# Mutations in a minibinder against SecB

The target was the protein-export chaperone SecB from an unclassified Paenibacillus.

Target sequence: MVTHDSDFYLKAYNFARIKVQLEKVILEEITTKKNCDEVNANYVVKMEFGTKTTVIDEETVDGYLRTVVNLKQEEKDSNDLEIVIVYRGSFVRKPESTITNLEQWVDMQVVPLLLSYVRTTVSNISVQMGFDPIVIPTMDVLESVKLNTEINQDLEDDLNVN

Starting binder sequence: GIKIEIEVSVEEAMKALAKALKEMAENPPKSKEEEDKWLKKIMEKFMKLVAKLLADALKGSSSGAKITVIVEFDGNDAKITITIEN

Predicted starting complex, target first:
């Protein structure tokens, strides 16, 4: 009787069924600083990825991904390279979607969908500033969809206990 | 904010997310306040999964490196910090 209500909530939170579209990506800030004459071979790498959302209207939320990359030699207190990058994505809810709380759903998509832009920019800047390329690994969007499929399969398997 | 060091595997993080989704499906929220509470729980588990996937990908490219992953939440905002030491 209430099975359809339960299915609705599960589908509403299943990422593979949510229809939110990334329509626009803008580079809002890029700041770099090189504090060394000679590049070292051994760096401690620190990466920070921060998210922020801003509600534009009932159908649109802007998502921000702020990335900080610092290269520091183990025995120094200062960074040889500092990179700050801010990307903004405009996320639009499709008209057929019944999602409530759009901002929270968009916040979960910021890193997976914007990371590829950050990766390209960080790699290019690091090389241009004389360092070995800093490679942020690929986070496969298809892997995220695949995980949602496997999660749904796990739920089905749990319900179908022998 | 809450700081969480991630010690669980990708598989454990996925199962935690799946379990949370199953609980919500079996006991649907009856108010907006309950729904917001569930969405925060789901968001936190999802962001931990994302952080662990990033850390594992970095670990695969840096044999022998020590990798530290911290996830912090401030309302709806999340921050993932990854430190790689050779």

Nothing was measured in a lab: every structure and outcome here is a computed prediction.

## Lysine 22 to proline

Mutating lysine 22 to proline was predicted to destabilize the complex. Lys22, in the binder's first helix, had no stable target contact, and proline only grazed target Phe8. The pose shifted, bringing binder Leu21 onto target Phe8 and moving binder Lys79 from target Gly50 to Glu48. Proline cannot donate a backbone hydrogen bond, so it may have distorted the helix. The starting binder remained the working design.

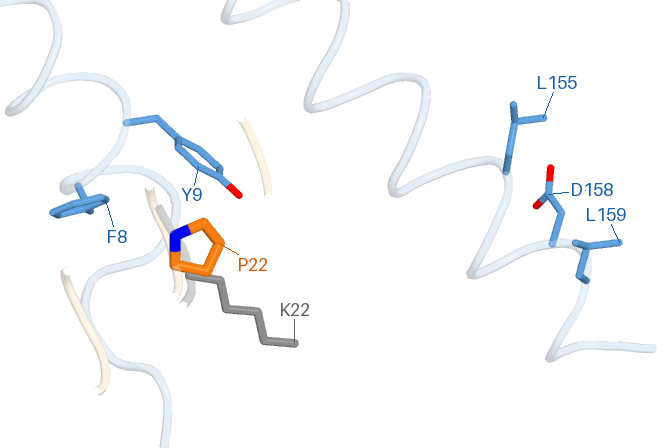
Lysine 22 to proline, with the old side chain gray, the new one orange, and target residues including Phe8 and Tyr9 blue. In every panel, a dashed line is a polar contact in that particular model; some don't hold up in repeat predictions, and the text doesn't count them.

## Isoleucine 82 to leucine

With isoleucine 82 to leucine, the predicted association seemed to hold. Both residues joined the binder's third strand to target Met47 through backbone hydrogen bonding, and leucine also rested against target Phe49. Elsewhere, binder Lys32 gained a hydrogen bond to target Asn101. The additions brought no clear benefit, perhaps because this position contributed mainly through its backbone. The mutation was not kept.

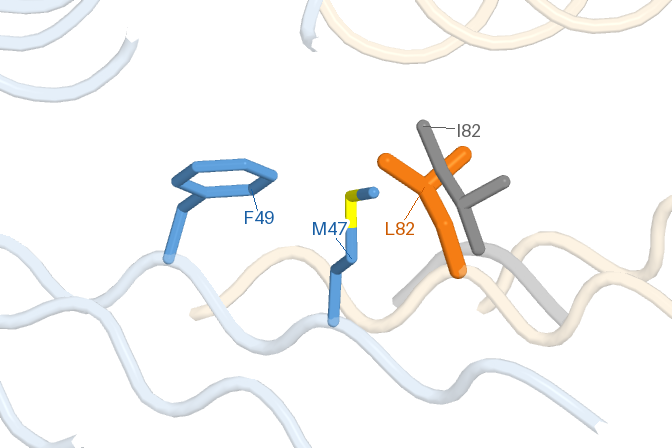
Isoleucine 82 to leucine, with target Met47 and Phe49.

## Methionine 14 to tryptophan, glutamate 35 to threonine, alanine 78 to methionine

This triple mutant's predicted grip was far looser than the working design's, and it could not be placed reliably on SecB. Beforehand, binder Met14 had no steady contact, Glu35 hydrogen-bonded to target Thr100, and the Ala78 backbone bonded to target Thr51. The shorter threonine may have fallen short of its partner, or the larger residues may have crowded their surroundings, but the effects could not be separated. All three were dropped.

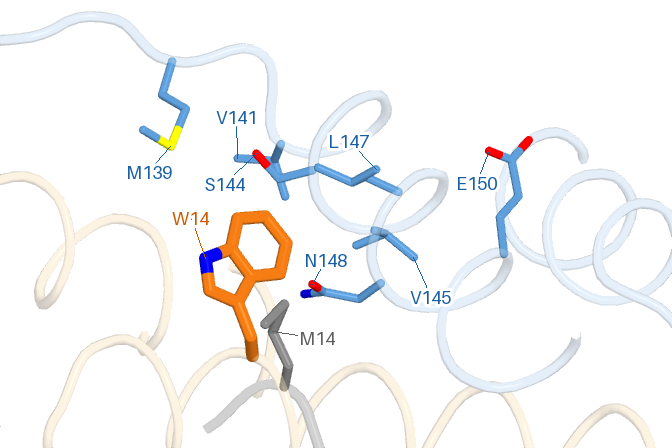
Methionine 14 to tryptophan, with target residues including Val141, Ser144 and Val145.

## Isoleucine 80 to alanine

Isoleucine 80 to alanine greatly destabilized the modelled complex and was rejected. In the binder's third strand, Ile80 had both paired with the backbone of target Phe49 and packed against that residue. Alanine could in principle make the same backbone bond, yet the mutant had no dependable pose. This suggested that the strand pairing needed support from a substantial hydrophobic side chain.

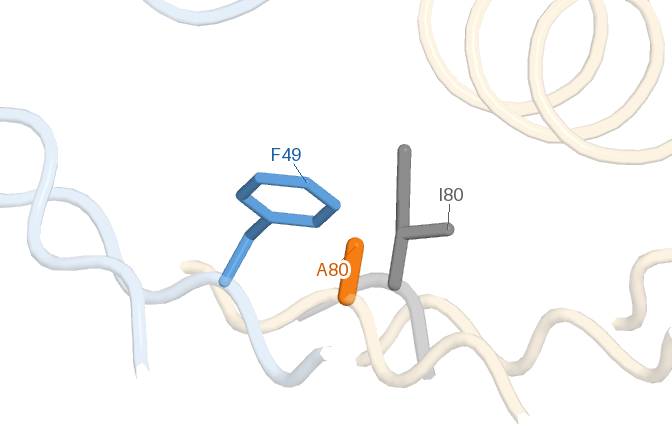
Isoleucine 80 to alanine, with target Phe49.

## Glutamate 35 to arginine, leucine 54 to tyrosine, isoleucine 82 to valine

With these three mutations, the predicted association deteriorated sharply, and the binder's placement became uncertain. Arginine reversed the charge of the residue that had bonded to target Thr100. Tyrosine put a larger, polar-tipped ring where binder Leu54 had met target Met139, and valine shortened the strand residue paired with target Met47. Any of these could have contributed, and none was kept.

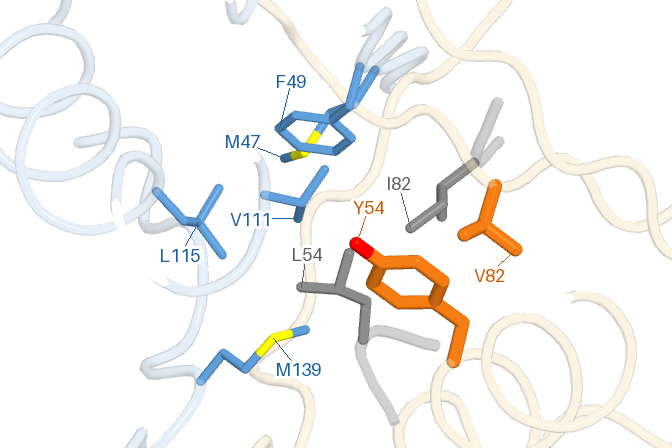
Leucine 54 to tyrosine and isoleucine 82 to valine, overlaid on the earlier pose, with target residues including Met47, Phe49 and Met139.

## Alanine 18 to phenylalanine

The alanine 18 to phenylalanine mutant's predicted grip was no tighter or looser than before. Ala18, in the binder's first helix, had made no consistent contact, whereas phenylalanine reached target Val145. The ring was accommodated, but this extra hydrophobic contact apparently added little. The working design kept alanine.

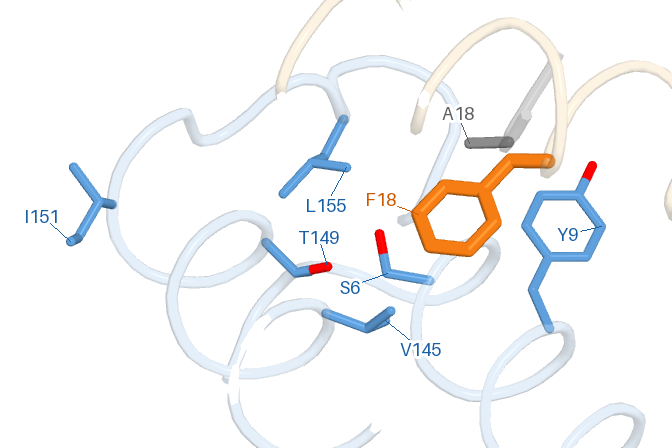
Alanine 18 to phenylalanine, with target residues including Tyr9 and Val145.

## Lysine 22 to phenylalanine, proline 28 to valine, proline 29 to glutamine

Together, these mutations were predicted to destabilize the complex severely, leaving no trustworthy pose. The old contacts did not explain this: binder Lys22 and Pro28 had no lasting ones, and Pro29 only brushed target Tyr9. The two prolines may have stiffened the loop between the binder's helices, though neither was changed alone. The set was discarded.

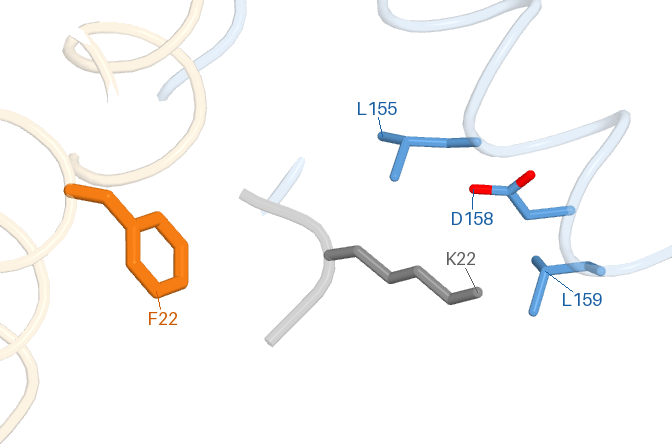
Lysine 22 to phenylalanine, overlaid on the earlier pose, with target Leu155, Asp158 and Leu159.

## Leucine 49 to phenylalanine, leucine 54 to threonine, lysine 79 to leucine

With this combination, the computed association seemed much poorer, and no clear binding arrangement emerged. Binder Leu49 had no regular target partner, Leu54 lay against target Met139, and Lys79 lay against target Gly50. Threonine is smaller, more polar and less suited to a helix than leucine, so it plausibly weakened hydrophobic packing, but the other mutations could have mattered too. None was carried forward.

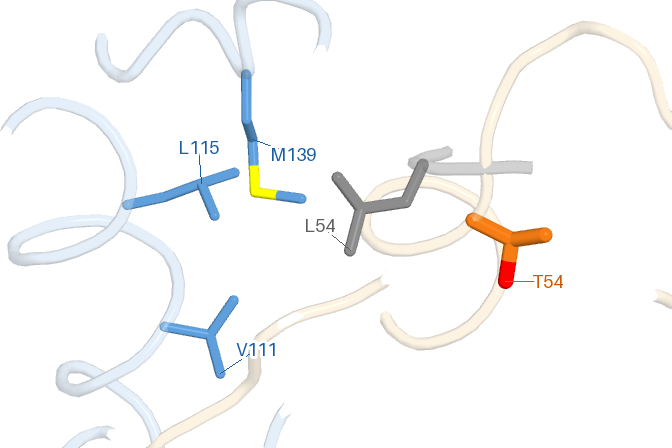
Leucine 54 to threonine, overlaid on the earlier pose, with target Val111, Leu115 and Met139.

## Leucine 58 to phenylalanine

The leucine 58 to phenylalanine mutant was predicted to grip SecB more tightly. Leu58, in the binder's second helix, had touched target Met47 and Pro137. Phenylalanine kept both contacts and added target Ile136, so the ring probably filled the hydrophobic space between the target's strand and loop more fully. Binder Leu53 also gained contact with target Met139, and binder Phe46 with target Ala16. This mutant became the working design.

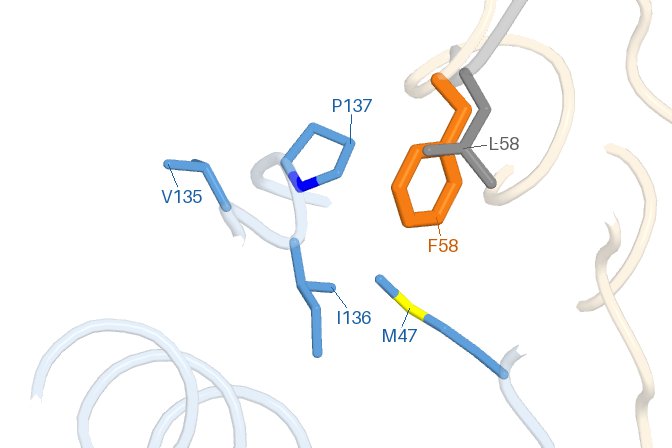
Leucine 58 to phenylalanine, with target Met47, Val135, Ile136 and Pro137.

## Methionine 14 to leucine, glutamate 35 to lysine, alanine 78 to leucine

These mutations strongly destabilized the predicted complex, and the binder's position was unresolved. In the working design, binder Met14 now touched target Val145, Glu35 rested on target Asn101, and Ala78 still paired with target Thr51. Charge reversal at binder position 35 and added bulk at 78 were both plausible causes. An earlier mutant at the same three positions had fared similarly, but neither singled one out. The set was not kept.

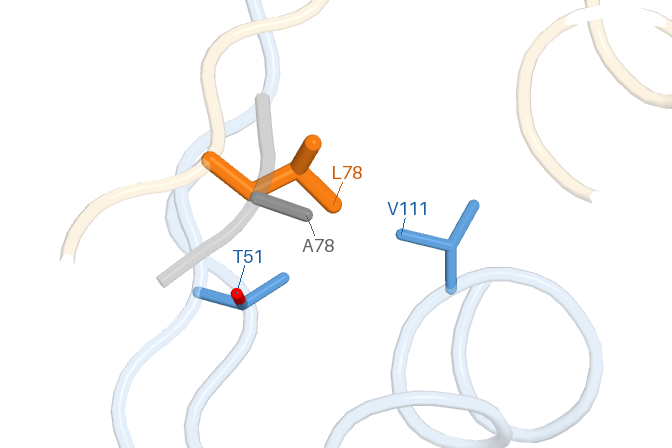
Alanine 78 to leucine, with target Thr51 and Val111.

## Alanine 18 to leucine, methionine 43 to arginine, methionine 47 to tyrosine

With these three mutations, the predicted association seemed to improve. Binder Leu18 reached target Phe8, which alanine had not. In the second helix, Arg43 preserved methionine's packing against target Met108 and added a salt bridge to target Asp107, as suits a long side chain with a positive tip. Binder Met47 had only skimmed target Asp107, Met108 and Val111, whereas Tyr47 packed against and hydrogen-bonded to target Thr51 and Asp107, including the latter's backbone. Binder Phe46 also moved from target Ala16 to Phe15.

Supplying partners for this polar patch was a likely source of the gain, although no single mutation could be credited. All three joined Phe58 in the working design.

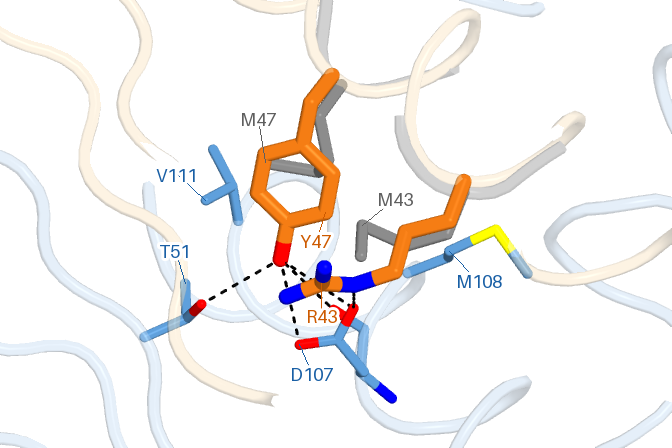
Methionine 47 to tyrosine and methionine 43 to arginine, with target Thr51, Asp107, Met108 and Val111.

## Valine 50 to aspartate, alanine 57 to methionine, threonine 83 to phenylalanine

This mutant's computed grip was far looser, with no convincing pose. Binder Val50 had sat against target Val111 and Met139, a hydrophobic setting where burying aspartate's charge would probably be costly. Methionine may also have crowded target Pro137, which binder Ala57 had touched. Binder Thr83 had made only glancing contact with target Val44, Val45 and Lys46. The causes could not be separated, and the working design stayed as it was.

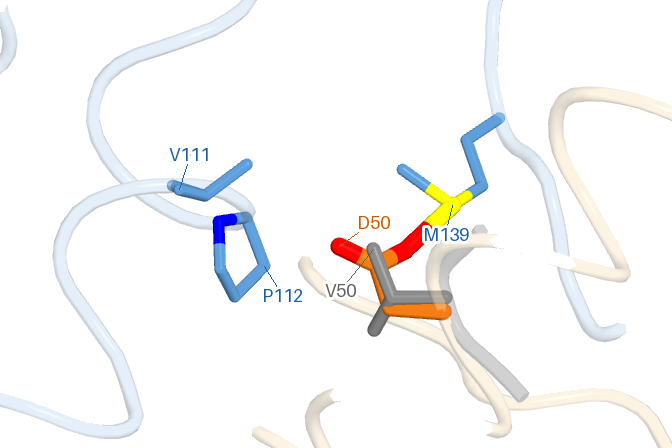
Valine 50 to aspartate, with target Val111, Pro112 and Met139.

## Leucine 17 to phenylalanine

Leucine 17 to phenylalanine left the predicted stability of the complex essentially unchanged. Neither residue at this first-helix position engaged the target consistently, although binder Ile42 exchanged target Phe15 for Met108. The ring appeared to be tolerated without adding to the interface, and it was not adopted.

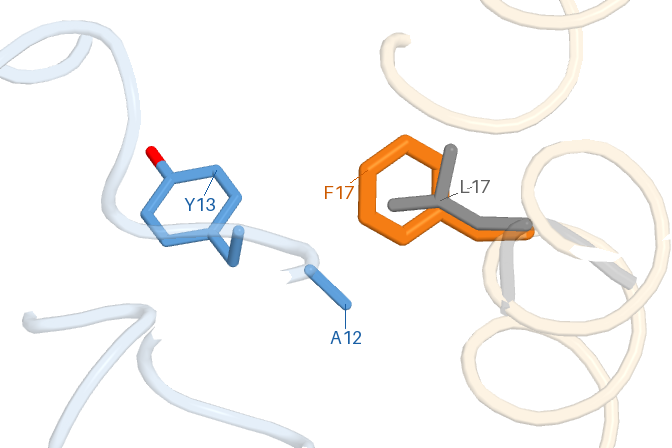
Leucine 17 to phenylalanine, with target Ala12 and Tyr13.

## Alanine 78 to histidine

With alanine 78 to histidine, the modelled association deteriorated greatly. Histidine retained the backbone pairing with target Thr51 but lost the additional hydrogen bond that alanine's backbone had made to that residue. Binder Tyr47 also lost its bond to the backbone of target Asp107, and binder Ile42 and Phe46 both came off target Phe15. The ring probably crowded a tight site and disturbed the helix beside it, which would also fit the poor combinations containing methionine or leucine here. Alanine was retained.

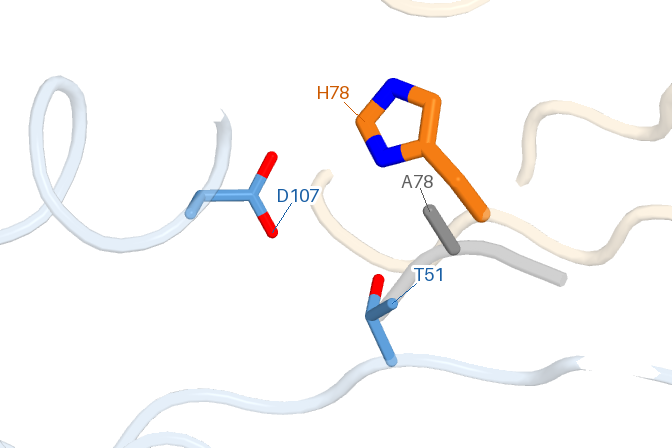
Alanine 78 to histidine, with target Thr51 and Asp107.

## Leucine 39 to valine, phenylalanine 46 to valine, leucine 54 to glycine

This mutant's predicted grip was much looser, and its placement was unreliable. All three mutations shrank side chains along the binder's second helix. Leu39 had contacted target Asn101, Gln104 and Trp105; Phe46 had contacted target Phe15, Met108 and Pro112; and Leu54 had contacted target Phe49 and Met139. Together they probably hollowed out the interface, and glycine may also have loosened the helix. None was kept.

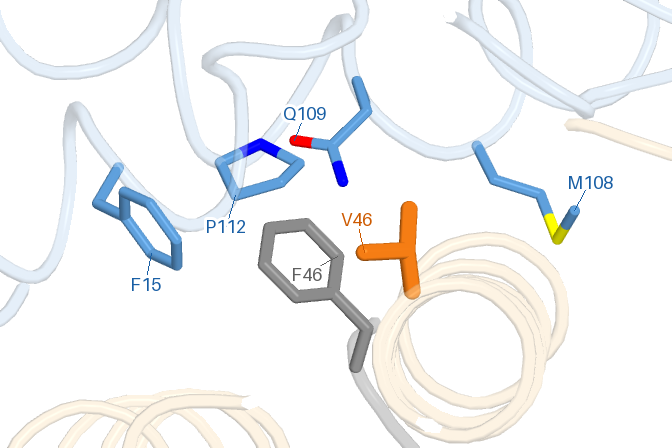
Phenylalanine 46 to valine, with target Phe15, Met108, Gln109 and Pro112.

## The final design

The best design combined leucine 58 to phenylalanine, alanine 18 to leucine, methionine 43 to arginine and methionine 47 to tyrosine. It was predicted to bind far better than the starting binder, with a confidently modelled interface.

Final sequence: GIKIEIEVSVEEAMKALLKALKEMAENPPKSKEEEDKWLKKIREKFYKLVAKLLADAFKGSSSGAKITVIVEFDGNDAKITITIEN

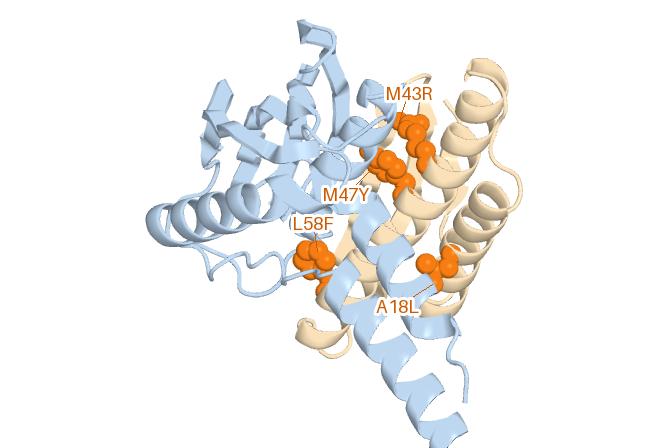
The final complex, with the target pale blue, the binder pale orange, and side chains that differ from the start as orange spheres.

## What SecB wanted from a binder

The predictions favored a binder strand paired through the backbones of positions 78, 80, 82 and 84 with target Thr51, Phe49, Met47 and Val45. Single mutants supported a small residue at binder position 78 and a substantial hydrophobic one at 80, while 82 accepted isoleucine or leucine.

Beside the strand, they favored a hydrophobic helix face of binder Leu39, Phe46, Val50, Leu54 and Phe58. The aromatic ring at 58, against target Met47, Ile136 and Pro137, was the only gain traced to one mutation. Binder Arg43 and Tyr47, offering a positive charge and hydrogen bonds around target Asp107 and Thr51, were favored as a group with Leu18 against target Phe8.

The predictions argued against bulk at binder position 78, truncation at 80 and proline at 22. On the weaker evidence of combined mutations, they also disfavored shrinking the hydrophobic helix face or making it polar, replacing binder Glu35, and removing the loop prolines.